The starting design is a 126-residue nanobody modelled against acyl carrier protein from Pseudomonadota, with CDR1 and CDR3 lying across a mostly helical face of the target. Every structure and binding verdict here comes from computation, not experiment.

Target sequence: MKLALTDRQKQIVSNLRVKDAGKNTSTFDSLDAGEMTFAEIDEICGLINAEFMMEGVLPTFEPNEYGLELERLLDLINRPRLRT

Starting design: AVQLQASGGGFVQPGGSLRLSCAASGFTFILASIGWFRQAPGKEREFVSAISPNGGKTYYADSVKGRFTISRDNSKNTVYLQMNSLRAEDTATYYCARSRFVEIDTDNFEETIDVWGQGTQVTVSS

Backbone model:
């Protein structure tokens, strides 16, 4: 299933790919092709979780604006897992 | 290991109160939507309440609105269900559960659950 990412969501994915430093190249390629396995979805979700903890949350544990964007991206990436 | 541990159940007379706790470990709690479900003997499991990651959105089944309050303490990785004005029909095993999704759609919430906690028994009887 192809994912309909906004331009901003594509920028976020590109940033995640850069921070990943080539560690999960095939997973990002699968995301770009819109054909992720369930394991690849879980991998991307893990990267989003890590980014949220690093950059997306205030000291009060509430999401900042970037954190809200990451939450929306997480739900989009998870859509294929809704029914297994 | 991803775990949810529900506690705080017990025996209470009608009109009484209990507070359930759901302690989470092994996952990013502050990004998780958490819910409570219950199952009485001989009945289907039913939705009780849910709370969004930032606590800004809370949801309740009609049967518990005004009597139950869900809350979360992200510093303790814990969700609470305060149950007041308890009735015999509230007797059930109560389960906490984690959704894969941040957004909560109460019509489909159970289908989004990927982690279930162990149950805690609540018994309301005179």
């Amino acid at each position: 299933m192809k994912l309909a990412l906004t331009d901003r969501q594509k920028q976020i994915v590109s940033n995640l790919r850069v921070k990943d430093a080539g560690k999960n190249t095939s997973t990002f390629d699968s995301l770009d092709a819109g054909e992720m396995t369930f394991a690849e979805i879980d991998e991307i979700c893990g990267l989003i979780n890590a980014e949220f903890m690093m950059e997306g949350v205030l000291p009060t544990f509430e999401p900042n604006e970037y954190g809200l964007e990451l939450e929306r991206l997480l739900d989009l990436i998870n859509r294929p897992r809704l029914r297994t | 290991a991803v775990q949810l541990q529900a506690s705080g159940g017990g025996f209470v007379q009608p009109g009484g109160s209990l507070r359930l706790s759901c302690a989470a470990s092994g996952f990013t709690f502050i990004l998780a939507s958490i819910g409570w479900f219950r199952q009485a003997p001989g009945k289907e499991r039913e939705f009780v309440s849910a709370i969004s990651p930032n606590g800004g959105k809370t949801y309740y089944a009609d049967s518990v609105k005004g009597r139950f309050t869900i809350s979360r303490d992200n510093s303790k990785n814990t969700v609470y269900l305060q149950m007041n004005s308890l009735r015999a029909e509230d007797t059930a095993t109560y389960y906490c559960a984690r959704s894969r999704f941040v957004e909560i759609d109460t019509d489909n919430f159970e289908e989004t659950i990927d982690v279930w906690g162990q149950g805690t028994q609540v018994t309301v009887s005179s």

Residues are numbered sequentially along each chain, not by an antibody scheme. In CDR1, T28, I30 and L31 cover a largely hydrophobic patch that includes the target's F52, M53, V57, F61 and L74. In CDR3, R100 through E103 meet a more polar surface around target D42, D75, N78 and R81. Binder N54 rests on target P63, and framework N74 on target F61. Each step mutates the parent sequence, meaning the best design so far.

The first step is L31F+F101Y. L31 lies against target N49, F52, E71 and L74, and F101 against target D75, N78, R79 and L82. The pair is far inferior by the score. No reliable pose emerges; either enlarged side chain might crowd its site, but their effects cannot be separated.

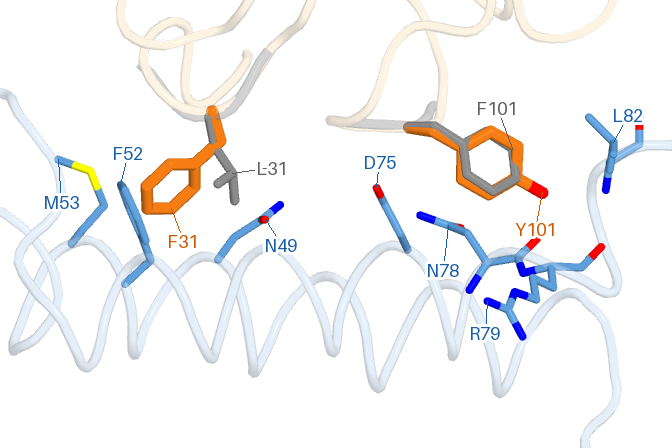
L31F+F101Y is overlaid on the parent's pose near target N49, F52, D75 and N78, with old side chains gray, new ones orange and target residues blue. Each close-up shows one of several predicted models, with close polar atoms joined by dashes; a bond that most other predictions lack is treated as absent in the text.

R100W replaces an arginine that forms a salt bridge with target D42 and hydrogen bonds with N78, while lying close to the like-charged R81. It is predicted to weaken binding greatly. The nanobody's placement becomes uncertain, perhaps because the broad, rigid indole fits poorly where the flexible arginine lay.

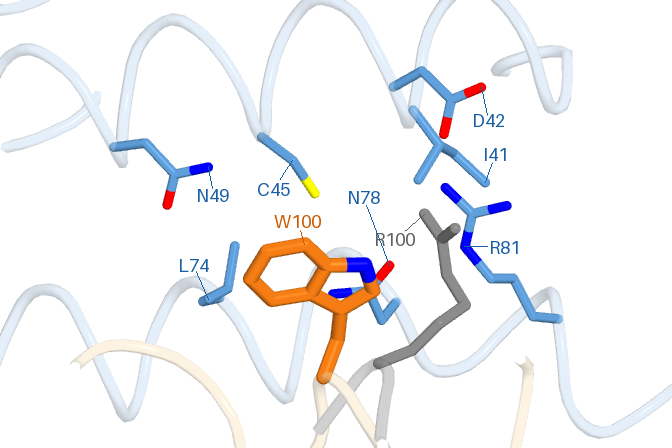
R100W is shown among target D42, C45, N78 and R81.

E111W alters a CDR3 residue that only grazes target L82 and R83. The variant comes out far behind in the prediction. It has no dependable binding mode, and the glutamate's marginal contacts do not explain so large a loss.

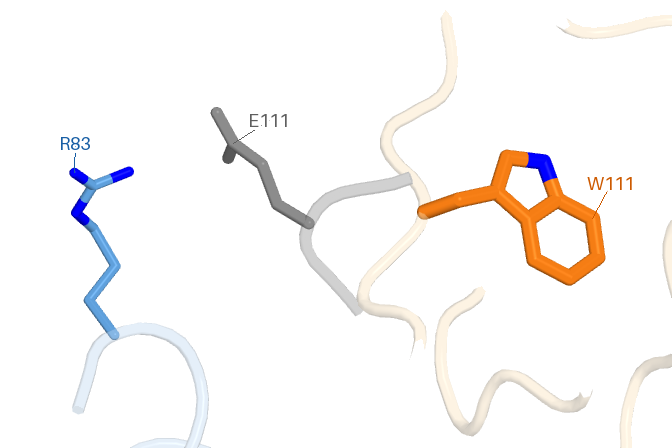
E111W is overlaid on the parent's pose beside target R83.

I30L moves a branch point in the side chain that touches target F52, M53, V57 and F61. The result is a better predicted binder and becomes the parent sequence. Leucine keeps M53 and F61, and framework S75 now also reaches target F61. Its shape may let the neighbouring framework settle against that ring.

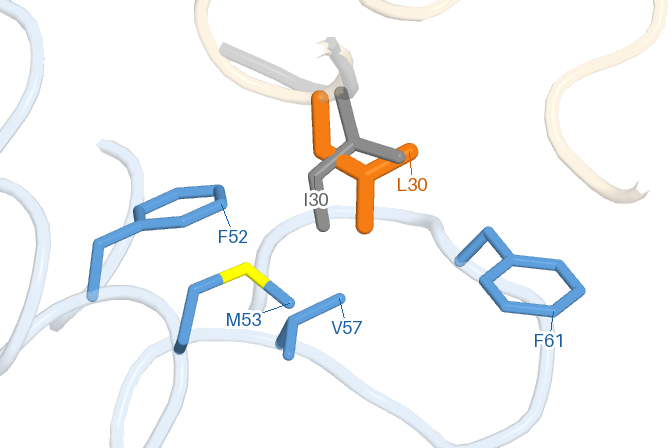
I30L is shown with target F52, M53, V57 and F61.

R100Y+E103N removes two charges. R100 pairs with target D42 but sits near R81, while E103 makes a backbone hydrogen bond to target D75 despite their shared negative charge. The combination is predicted to strengthen binding and is carried forward. Y100 gives up the salt bridge but keeps the backbone bond to N78 and the packing against N78 and R81. N103 adds a hydrogen bond to D75, and binder S75 leaves target F61. Relief of charge repulsion is a plausible reason, though neither mutation is tested alone.

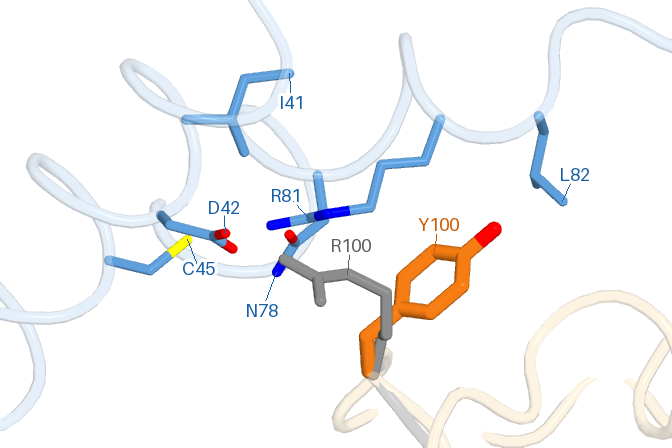
R100Y is shown near target D42, N78, R81 and L82.

L30I+Y100W restores isoleucine where L30 now touches target F52, M53 and F61, and enlarges the ring lying on target N78 and R81. This is predicted to be severely damaging. The complex is poorly defined, in keeping with the earlier single mutations, which favored leucine at 30 and disfavored tryptophan at 100.

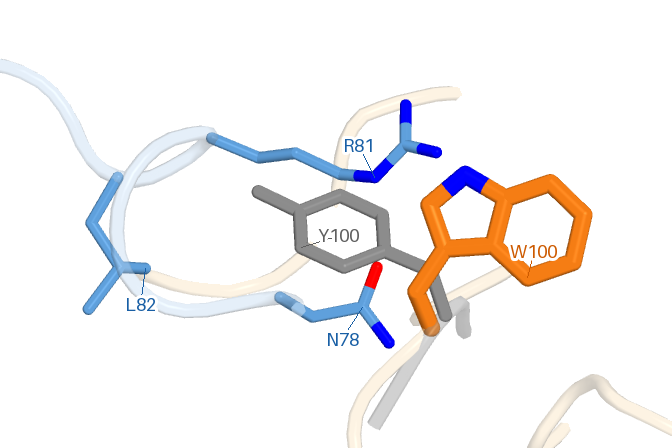
Y100W is shown beside target N78, R81 and L82.

N54M+E111M puts methionines at the rim, where N54 brushes target E62, P63 and E71, and E111 brushes target L82. The variant is a much poorer predicted binder. It cannot be placed with confidence, and such faint original contacts offer little explanation.

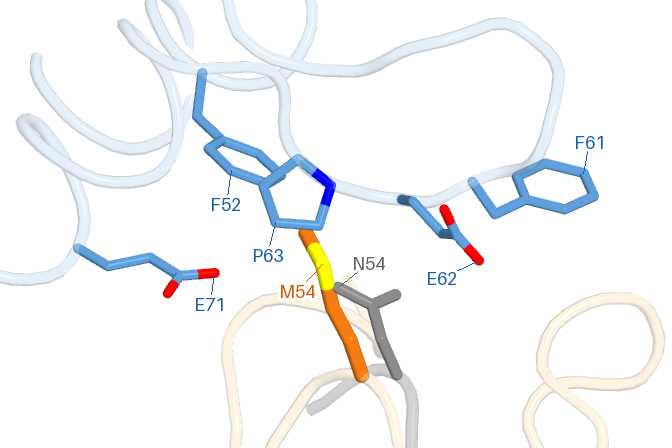
N54M is overlaid on the parent's pose near target E62, P63 and E71.

L30W+V102W changes both main loops. L30 sits on target F52, M53 and F61, while V102 touches target E71 and bonds through the backbone to D75. By the score, the pair is greatly inferior. No convincing pose remains, suggesting that at least one site lacks room for an indole.

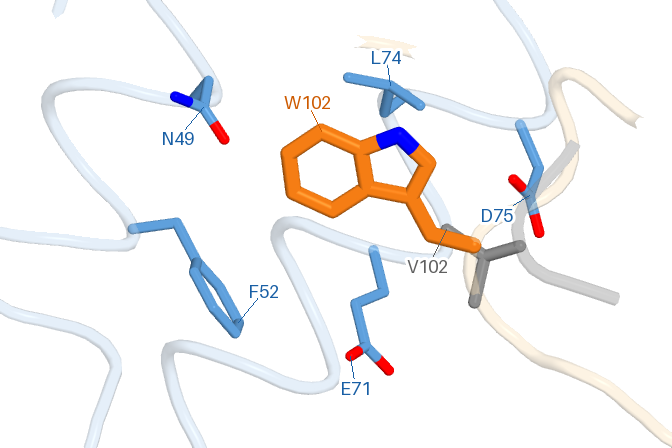
V102W is shown among target F52, E71, L74 and D75.

L30H+Y100E brings histidine to the leucine's site on target F52, M53 and F61, and glutamate to the tyrosine's site on N78 and R81. The prediction puts it far behind the parent sequence. The model settles on no clear arrangement. Glutamate could in principle attract R81, but lost nonpolar packing at either site may matter more.

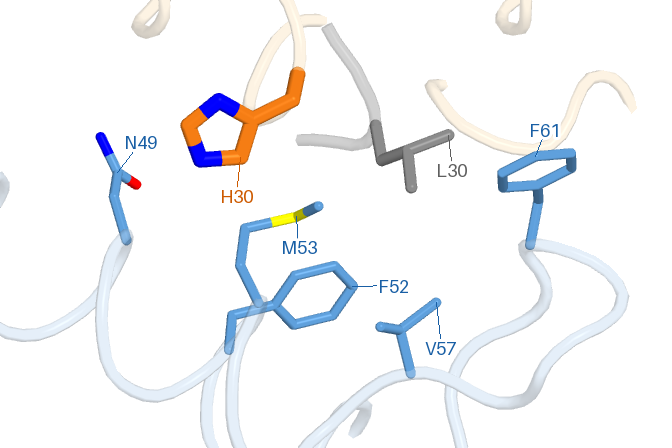
L30H is overlaid on the parent's pose near target F52, M53, V57 and F61.

F29I+V102I changes a CDR1 residue with no stable target contact and adds a carbon to the valine that meets target E71 and D75. The pair is predicted to be advantageous and joins the parent sequence. The pose shifts: I102 lies against target E71 and L74 without the backbone bond to D75, binder T28 and L31 gain backbone hydrogen bonds to target N49, and binder S75 returns to target F61. In exchange, binder L30, L31 and Y100 lose their packing against target M53, N49 and N78, respectively. The gain probably reflects this reseating, which either mutation could cause, since residue 29 may shape CDR1 without touching the target.

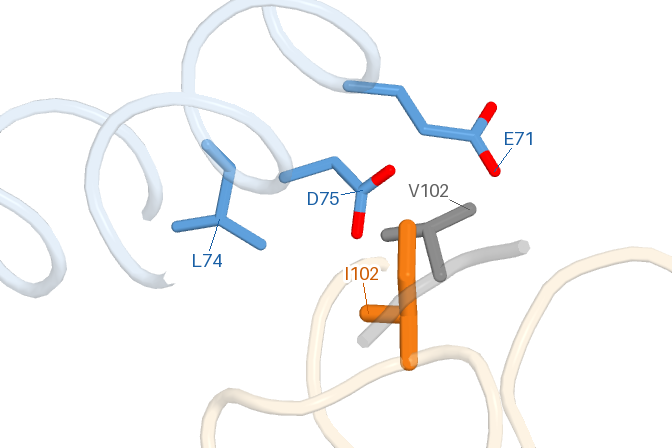
V102I is shown with target E71, L74 and D75.

F101S+E111D shortens two side chains. F101 now covers target N78, R81 and L82, and E111 just reaches R81. Predicted binding weakens sharply. There is no trustworthy pose; losing the aromatic surface is an appealing explanation, but position 111 has already proved sensitive on its own.

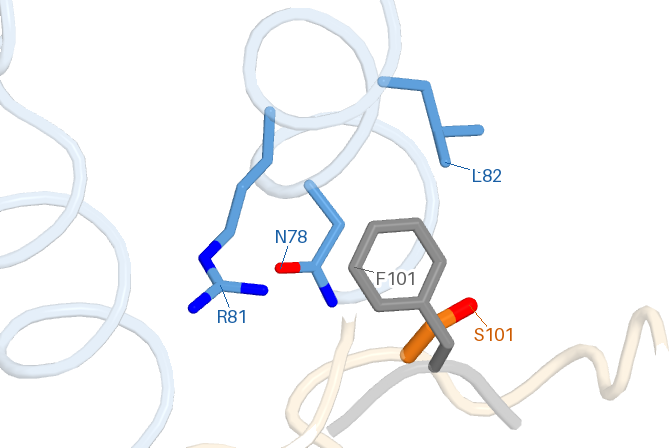
F101S is overlaid on the parent's pose beside target N78, R81 and L82.

Y100W+I113A tests tryptophan in the shifted pose, where Y100 lies over target C45, G46, N49 and L74 with a backbone bond to N78, and I113 skims target R81. The variant is a poorer predicted binder. W100 keeps most of these contacts but trades L74 for D42, and A113 makes no lasting contact. Exchanging a hydrophobic neighbour for an acidic one may be unfavorable, as may trimming the isoleucine.

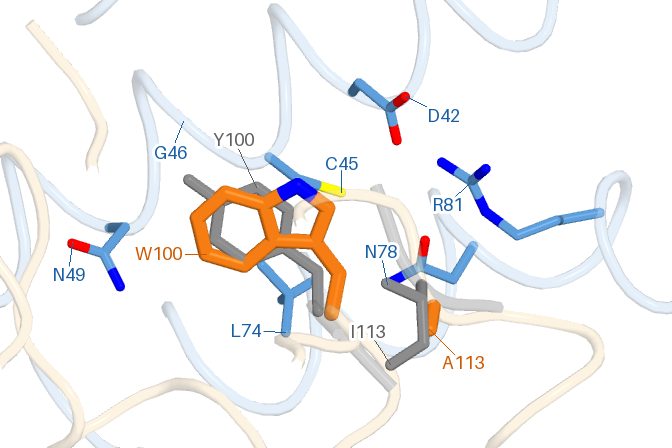
Y100W+I113A is shown with target D42, C45, G46, N49, L74 and R81.

T28L+D114K alters a threonine that touches target M53 and bonds through its backbone to N49, along with an aspartate pressed near the like-charged target D42. It comes out well behind in the prediction, by a large margin. No pose is secure, so any attraction between lysine and D42 appears unrealized or outweighed.

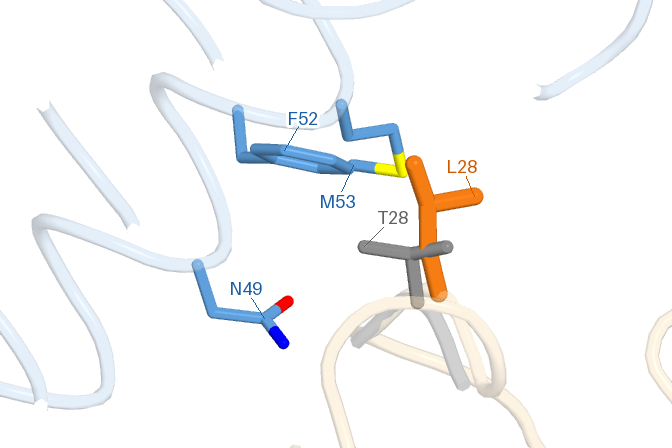
T28L is overlaid on the parent's pose near target N49, F52 and M53.

T28N+Y100L makes the residue beside target N49 and M53 more polar and removes the ring covering target C45, G46, N49 and L74. The pair is predicted to be highly damaging. The binding geometry is unresolved; leucine may be a poor substitute for a flat ring, or asparagine may suit M53 less well.

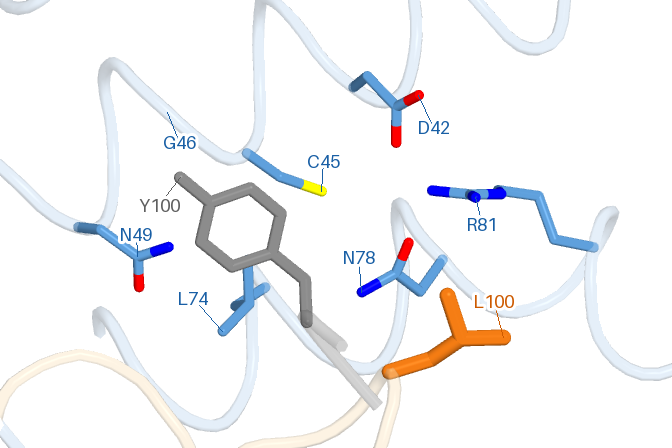
Y100L is shown among target C45, G46, N49, L74 and N78.

Y100W+I102T enlarges that same ring and places a hydroxyl where I102 meets target E71 and L74. This variant is far inferior by the score. W100 again trades target L74 for D42, while T102 hydrogen bonds to target D75 and loses the isoleucine's packing. Neither residue now covers L74, a loss that the new polar bond seemingly cannot repay.

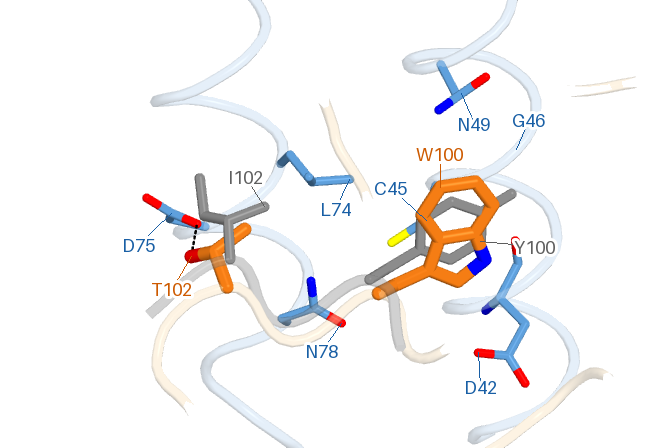
Y100W+I102T is shown with target D42, N49, L74, D75 and N78.

T28Y+F101H introduces a large ring at the threonine's site by target N49 and M53, and a smaller, polar one at the phenylalanine's site on N78, R81 and L82. Together they are predicted to weaken binding greatly. No well-defined complex results, possibly through crowding at 28, reduced hydrophobic contact at 101, or both.

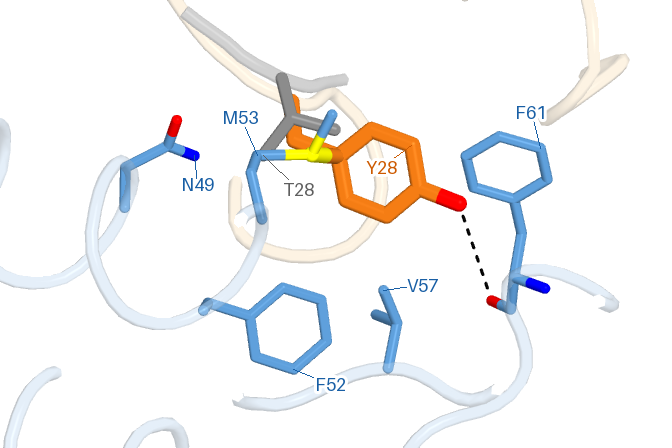
T28Y is shown near target N49, F52, M53 and F61.

The best design overall is F29I+I30L+R100Y+V102I+E103N. It is far superior to the starting design by the score, and its interface is predicted with moderate confidence.

Final design: AVQLQASGGGFVQPGGSLRLSCAASGFTILLASIGWFRQAPGKEREFVSAISPNGGKTYYADSVKGRFTISRDNSKNTVYLQMNSLRAEDTATYYCARSYFINIDTDNFEETIDVWGQGTQVTVSS

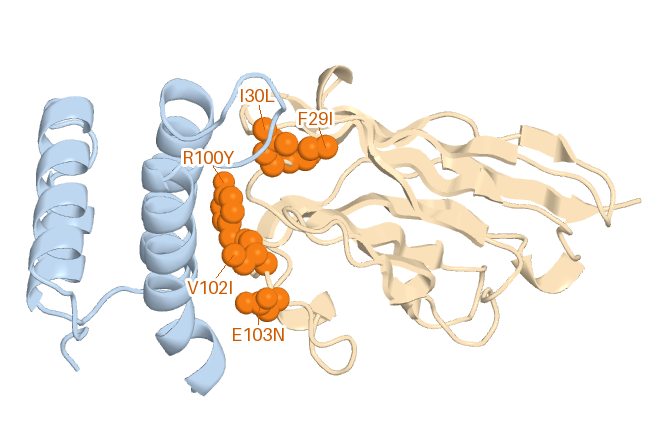
The whole final complex is shown with the target pale blue, the binder pale orange and the side chains that differ from the start as orange spheres.

Against this target, the predictions favor a CDR1 with modest aliphatic side chains: L30 on target F52, V57 and F61, and L31 on target F52, E71 and L74. A small T28 lies against target M53, and the loop's backbone bonds to target N49. In CDR3 they favor tyrosine at 100 over target C45, G46, N49 and L74, phenylalanine at 101 on target N78, R81 and L82, and isoleucine at 102 against target E71 and L74. Around this core, binder N54 bonds to target E71, binder T112 makes a backbone bond to target R81, and framework N74 and S75 rest on target F61. Neutral residues at 100 and 103 are preferred to the original charged pair, even at the price of a salt bridge.

The predictions argue most directly against tryptophan at binder positions 100 and 111, each tested alone. Paired mutations give more tentative warnings against bulky rings at 28, 30, 31 and 102, polar replacements at 30, 101 and 102, and methionines at the rim. The favored binder covers the target's hydrophobic patches with closely fitting side chains and leaves room for backbone hydrogen bonds to target N49, N78 and R81.